# Shaping a Minibinder Against a DUF3060 Protein

The surface that this minibinder covers on its target, a DUF3060 domain-containing protein from Tsukamurella, consists of strands rich in serine and glycine. A few aliphatic side chains stand out from it, and the adjoining loops carry aspartates. The 79-residue binder initially meets this surface with helices 3 and 4.

Target sequence: MRTRALIALTTATLAAGSLAVAPVASAEVTIVGSDTTRTLSCNNDDLVVAGSDNALVLTSNCKRVRISGSDNTITLRDAGRLEIVGSGNAVTLGATPAVEISGSDNSIRCASGGKAKVRTAGIGNAISC

Starting binder sequence: DEDKKFEKKSKKAGDELVEIVKKGGFKEKAMEKVLEKAKEEDKNTVIYVIHQVSKYKKNPEGKKLRRKLDEILAEKVNQ

The predicted pose of the binder on its target:
């Protein structure tokens, strides 16, 4: 029955490339750069921020939010997962079930906190979720 | 607890790296040496060094060093 992997089908047809990649199936939004100030939507999909000193306000829920860099300030609604690698990042959001941080001096504040699974490796991180 | 274990080992190794830039005045040669050594250190040592050099973020070279160390950390986390 796992031959439902079968499905692959639905996707094999999909051809050779079954799914070679479905590359854009995920409408990931990526911000690369520094010193950017933006208000944008992650389209209820993944958000990747790679850079430093960015100030972002997201206008929709996001799935996986990954921040890599320094001194970014990010305001989100809800996120399905929040991951941070770096230092000095400040994230404010509604809620997320999971937070993972590798770095130092990051600050994460959830408006509806208390139930997130939190994993941290670092010094000086403050998480209220 | 974890912070104490992290601090002891990583502090010793990290203090050696931080001393390089403190003695070298955050000049390119000293920063390059720290970055080269950081690539060979474990993640926790790199995090400690980042935390320490954050004290110098008003210094443009110190801020630049921290940004580069964060890049190295990201590579270690992604591997």
């Amino acid at each position: 029955m796992r031959t439902r992997a079968l499905i692959a089908l639905t996707t094999a047809t999909l051809a050779a490339g079954s799914l070679a990649v479905a590359p854009v199936a995920s409408a990931e939004v990526t911000i690369v750069g520094s010193d950017t100030t933006r208000t944008l939507s992650c389209n209820n999909d993944d958000l990747v921020v790679a850079g430093s000193d960015n100030a972002l306000v997201l206008t929709s829920n996001c799935k996986r939010v990954r921040i890599s860099g320094s001194d970014n300030t990010i305001t989100l609604r809800d996120a399905g997962r929040l991951e941070i690698v770096g230092s000095g990042n400040a994230v404010t959001l509604g809620a997320t079930p999971a937070v993972e941080i590798s770095g130092s001096d990051n600050s994460i504040r959830c408006a509806s906190g208390g139930k997130a699974k939190v994993r941290t490796a670092g010094i000086g991180n403050a998480i209220s979720c | 607890d974890e912070d104490k274990k992290f601090e002891k080992k990583s502090k010793k190794a990290g203090d050696e790296l931080v001393e390089i830039v403190k003695k070298g005045g955050f000049k390119e040669k000293a920063m390059e040496k720290v970055l080269e050594k950081a690539k060979e250190e474990d993640k926790n040592t790199v995090i400690y060094v980042i935390h320490q050099v954050s004290k110098y973020k008003k210094n443009p070279e110190g801020k630049k060093l921290r940004r580069k160390l964060d890049e190295i950390l990201a590579e270690k986390v992604n591997q």

All structures and binding changes described here are computational predictions, not experimental observations. Each design is made from, and compared with, the best one so far, called the incumbent. Residues belong to the binder unless marked as the target's.

## Helix 4 and the N-terminal loop

Design 1 combines E2->Y, at a loop position with no stable contact, and A74->I, where the helix 4 alanine only grazes target S68 and V85. Predicted binding improves, and both substitutions are kept. Y2 rests on target A121 and G122, while I74 settles against target S68 and V85. Either larger side chain could help by burying more surface.

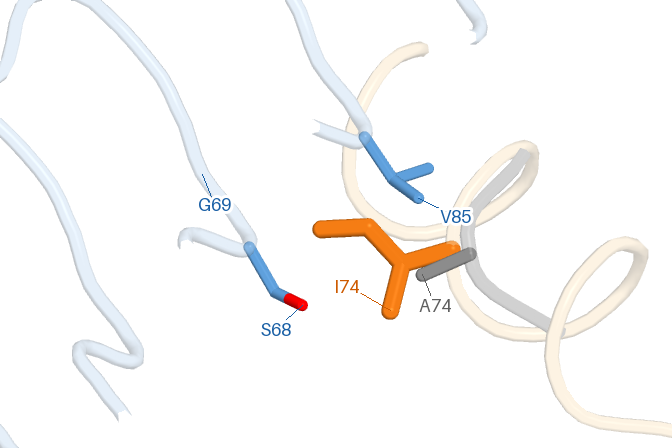
A74->I beside target S68, G69 and V85, with the old side chain gray, the new one orange and target residues blue. Only one of the repeated predictions is pictured each time, with dashes for its possible hydrogen bonds; a bond that most other predictions lack is treated as absent in the text.

Design 2 pairs K43->I, where the lysine brushes target S102, with I74->V, which shortens the side chain lying on target S68 and V85. The computed result is that binding deteriorates, so the incumbent stays. I43 makes no lasting contact, and V74 reaches only target V85. Reduced packing is a plausible cause, although position 43 may contribute.

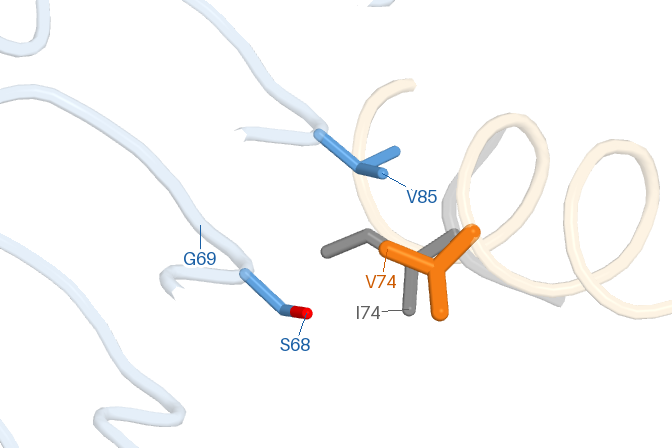
I74->V with target S68, G69 and V85.

Design 3 makes N78->D, at an asparagine just within reach of target R66. With this substitution we expect tighter binding, and it is carried forward. D78 forms a salt bridge with that arginine. Since the side chain hardly changes size, the added charge probably explains the gain.

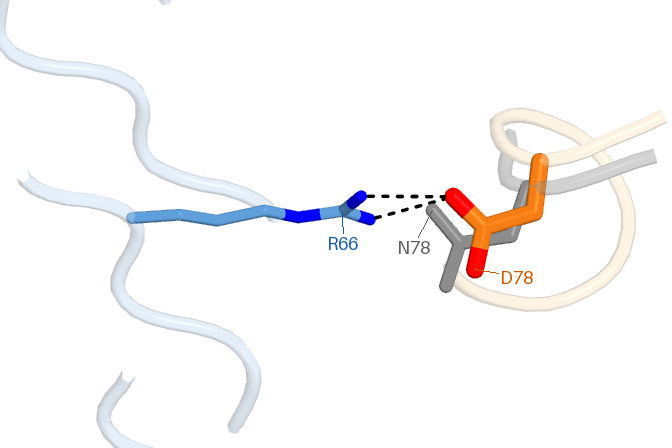
N78->D beside target R66.

Design 4 makes F6->Y in the loop, where the phenylalanine lies against target I123. The substitution leaves the modelled interaction about as strong as before and is not adopted. Y6 has no persistent contact, suggesting that this ring's packing contributes little.

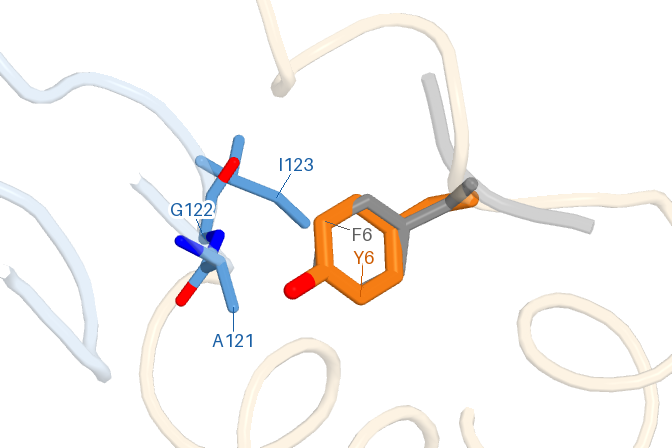
F6->Y near target A121, G122 and I123.

Design 5 introduces D70->Q and I74->R. D70 hydrogen-bonds to target S70 and S87, including the latter's backbone, and I74 covers target S68 and V85. Predicted binding deteriorates, and the pair is dropped. Q70 trades the serine bonds for one to the backbone of target V85, while R74 touches only target S68. Both the lost polar network and the lost hydrophobic contact may matter.

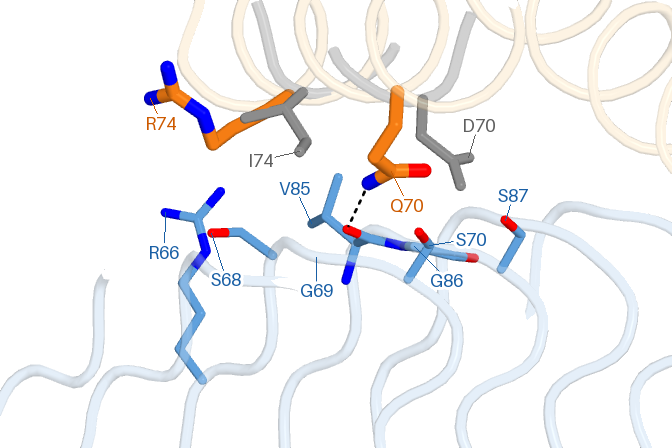
D70->Q and I74->R among target S68, S70, V85 and S87.

## Helix 3 and the surface around target G122

Design 6 combines D3->V, where the aspartate skims target T120, A121 and G122, with I47->V, where the isoleucine sits on target G103 and G122. The prediction is that binding deteriorates sharply, and neither is retained. V3 has no stable contact. V47 still meets both glycines and makes a backbone hydrogen bond to target S104, so the contacts do not explain so large a loss.

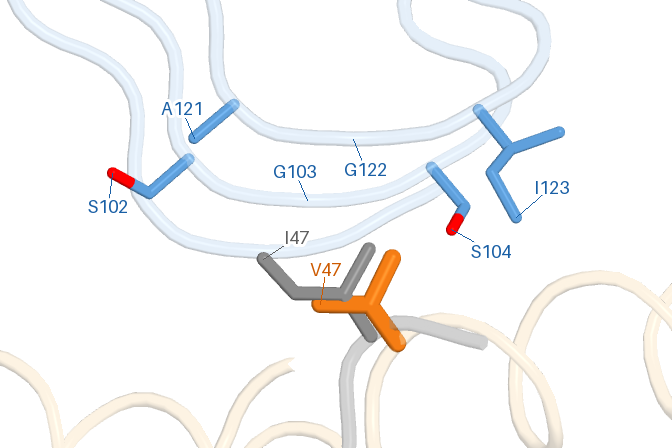
I47->V over target G103, S104 and G122.

Design 7 makes I47->P over the same glycines, along with Y48->H, where the tyrosine leans on target I123. Here the model shows much looser binding, and the incumbent stands. Both new residues keep their predecessors' partners, although F6 loses target I123. Proline lacks the amide hydrogen used in helical bonding and may destabilize helix 3, but its effect cannot be separated from the histidine's.

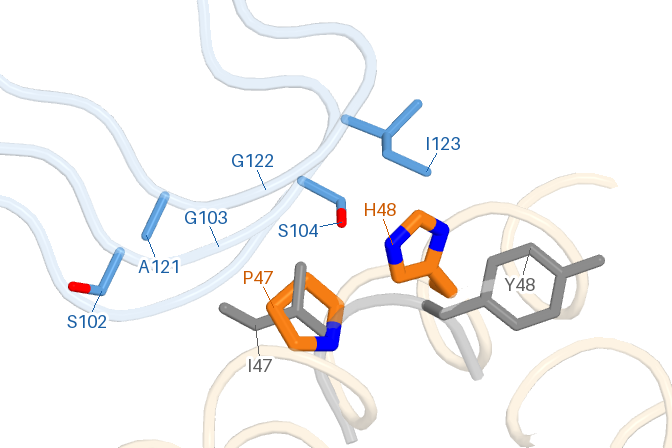
I47->P and Y48->H with target G103, G122 and I123.

Design 8 couples I47->P, again above the target glycines, with D78->A, replacing the salt-bridge partner of target R66. The pair greatly weakens the predicted interaction and is discarded. The binder shifts position: P47 scarcely reaches target G103, A78 loses the bridge, and both F6 and H51 leave target I123. The disturbance appears to spread beyond the substituted sites.

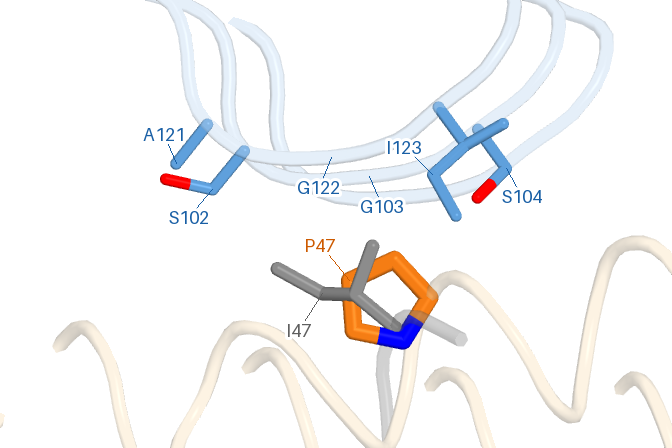
I47->P near target G103, G122 and I123.

Design 9 joins K4->T, at a loop residue without a regular partner, to R66->K, where the binder's arginine forms a salt bridge with target D71. Computed binding improves, making this the incumbent. K66 preserves the bridge, and T4 lies against target G122, with hydrogen bonds that include a backbone-to-backbone link. Y2 gains packing on target V118 and T120 and a backbone hydrogen bond to the latter. The loop may now act like an added strand, though neither substitution is tested alone.

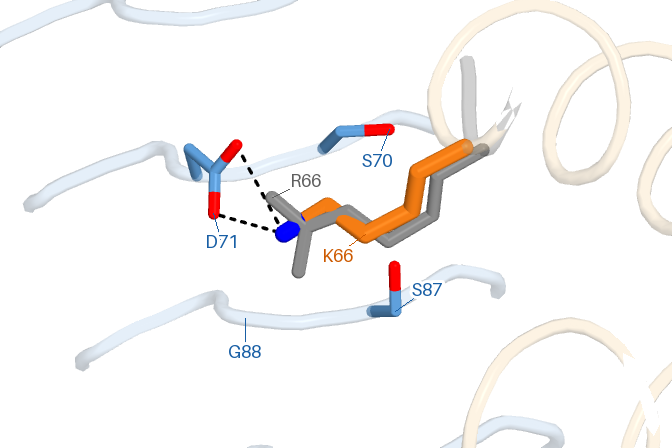
Binder R66->K beside target D71 and S87.

Design 10 makes I47->H, where the isoleucine now covers target G103, A121 and G122. The modelled outcome is that binding deteriorates severely, so isoleucine stays. H47 keeps these partners and adds target S102, but Y2 loses its hold on target V118 and T120. A polar ring probably suits this patch poorly and may displace the loop.

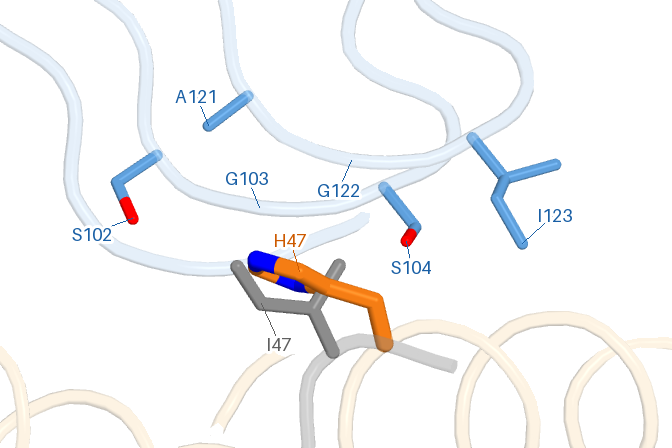
I47->H with target S102, G103, A121 and G122.

## Helix 4 and the serines around target V85

Design 11 introduces D70->Y, at the aspartate bonded to target S70 and S87, and I74->S, at the isoleucine on target S68 and V85. With both in place we expect far looser binding, and they are rejected. The model cannot place the binder reliably, so no new contacts can be assigned. Tyrosine may be too bulky for the aspartate's site, while serine offers little hydrophobic surface.

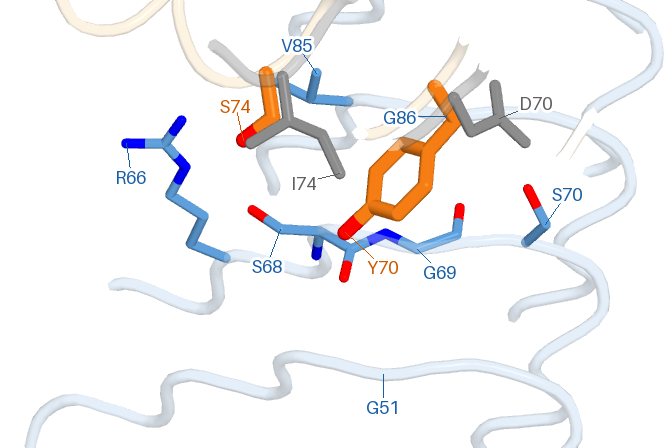
D70->Y and I74->S near target S68, S70, V85 and G86.

Design 12 makes I74->P alone, at the same contact with target S68 and V85. It weakens the computed interaction and is set aside. P74 retains only target V85, and I47 loses its backbone bond to target S104. Shorter reach and strain in helix 4 are likely causes, which a new salt bridge from R67 to target D35 does not appear to offset.

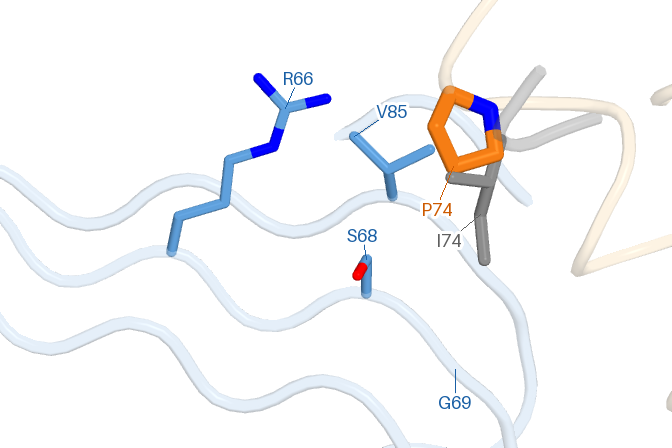
I74->P beside target S68 and V85.

Design 13 makes I74->M, again over target S68 and V85. Predicted binding deteriorates greatly, leaving the incumbent unchanged. Methionine touches both partners, so the contacts alone give no explanation. The site may need isoleucine's particular combination of length and branching, which limits flexibility while filling the space.

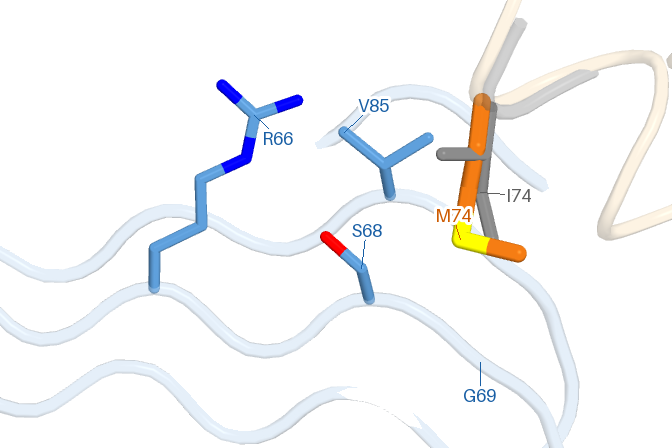
I74->M beside target S68 and V85.

Design 14 restores two starting residues through Y2->E and I74->A. Y2 lies across target V118, T120 and I127, and I74 across target S68 and V85. The prediction is a steep decline in binding, so both reversions are dropped. E2 and A74 make only glancing contacts, consistent with a loss of buried surface at both ends of the chain.

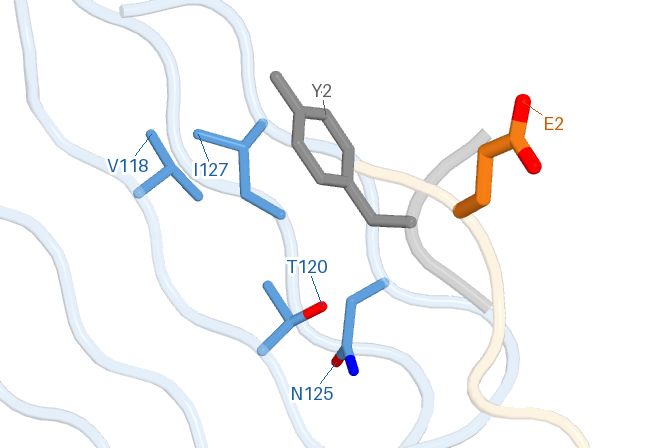
Y2->E near target V118, T120 and I127.

## The margins of the interface

Design 15 combines K43->I, at a lysine now without a stable contact, and D70->Y, at the partner of target S70 and S87. The model anticipates much looser binding, and the incumbent is retained. No dependable bound arrangement emerges. Both designs containing Y70 share this result, which points toward the tyrosine without isolating it.

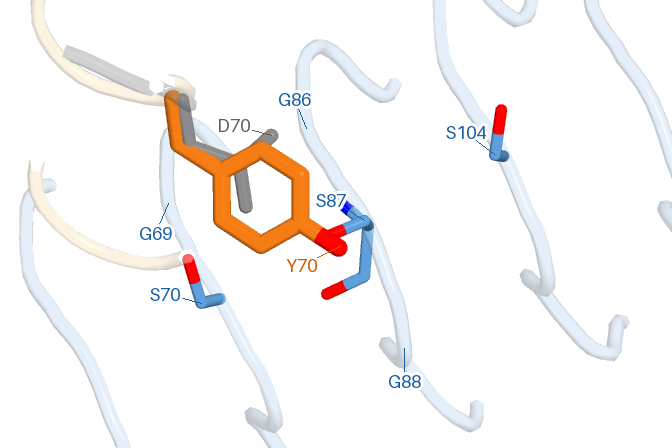
D70->Y, with the variant laid onto the earlier design's pose, near target S70, G86 and S87.

Design 16 pairs K29->E, at a helix 2 position with no lasting target contact, and I50->T, where the isoleucine lightly brushes target S87 and S104. Together they strengthen the predicted interaction and are adopted. E29 gains no partner, T50 only grazes target S87, and I47 loses its backbone bond to target S104. These contacts do not account for the improvement.

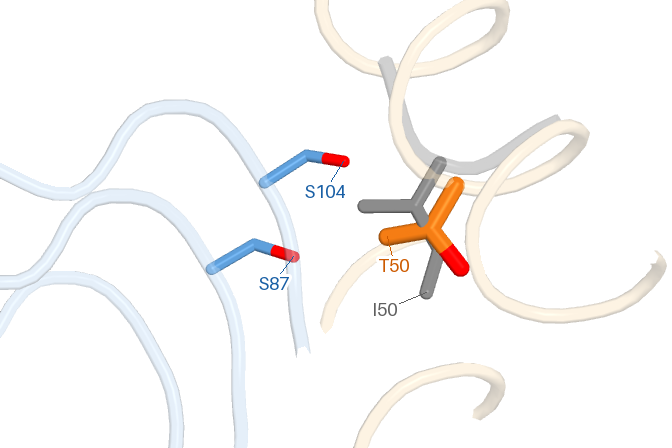
I50->T near target S87 and S104.

Design 17 makes F6->M, where the ring rests on target G122 and I123, and S10->T, at a helix 1 residue with no regular target partner. Modelled binding improves, and both join the incumbent. M6 keeps target I123, T10 remains unengaged, and I47 gains packing against target G122. The loop and helix 3 may share this patch more comfortably, though either substitution could be responsible.

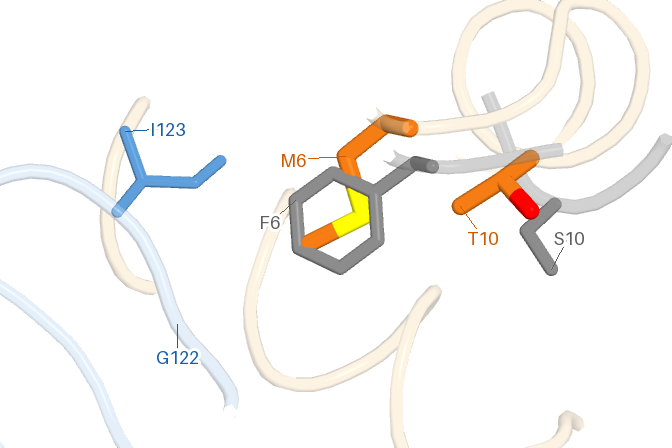
F6->M and S10->T with target G122 and I123.

Design 18 combines K66->R and D78->N. K66 pairs with target D71 and touches target S87, while D78 pairs with target R66. The computed result is that binding holds roughly steady, and the incumbent remains. The new arginine keeps the bridge to target D71, N78 loses its partner, and H51 no longer rests on target S104. Given design 3, either the substitutions offset each other or the value of D78 depends on its context.

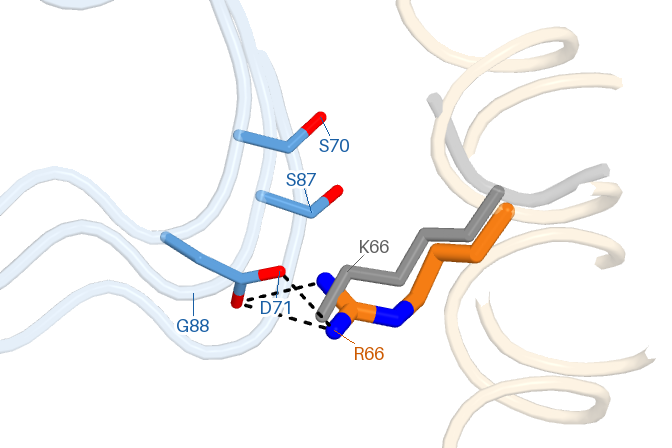
Binder K66->R beside target D71 and S87.

## The interface as a whole

Design 17 is the best overall, with a confidently modelled interface and far better predicted binding than the starting binder. It carries E2->Y, K4->T, F6->M, S10->T, K29->E, I50->T, R66->K, A74->I and N78->D.

Final binder sequence: DYDTKMEKKTKKAGDELVEIVKKGGFKEEAMEKVLEKAKEEDKNTVIYVTHQVSKYKKNPEGKKLKRKLDEILIEKVDQ

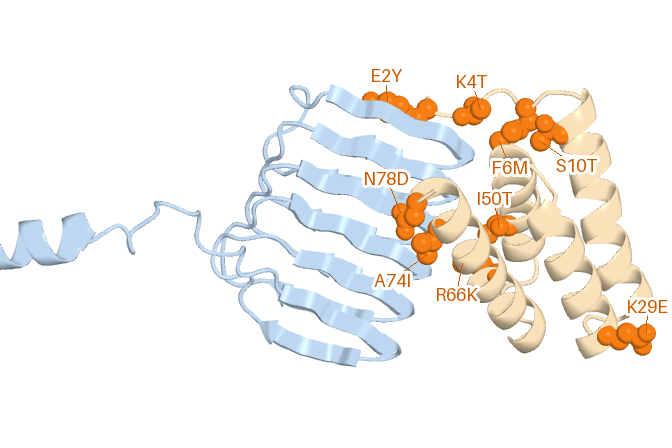
The whole final complex, with the target pale blue, the binder pale orange and side chains that differ from the start as orange spheres.

The predictions favor closely fitted hydrophobic side chains on either side of a compact polar anchor. Isoleucine is preferred at position 47, over target G103 and G122, and at position 74, against target S68 and V85. Aspartate at position 70 supplies the hydrogen bonds to target S70 and S87. In the loop, the favored designs extend the interface along target V118 to I123 with an aromatic Y2, a hydrogen-bonding T4 and a nonpolar M6.

Around these contacts, the favored designs carry complementary charges: a basic residue at 66 for target D71 and, less decisively, an acid at 78 for target R66. K63 and R67 pair with target D53, and H51 and S54 bond to target D105, but these positions are untested.

The predictions argue against proline at helical positions 47 and 74, and against replacing either isoleucine, even with another hydrophobic residue. They also disfavor longer or bulkier neutral side chains at 70, although that evidence comes only from paired substitutions.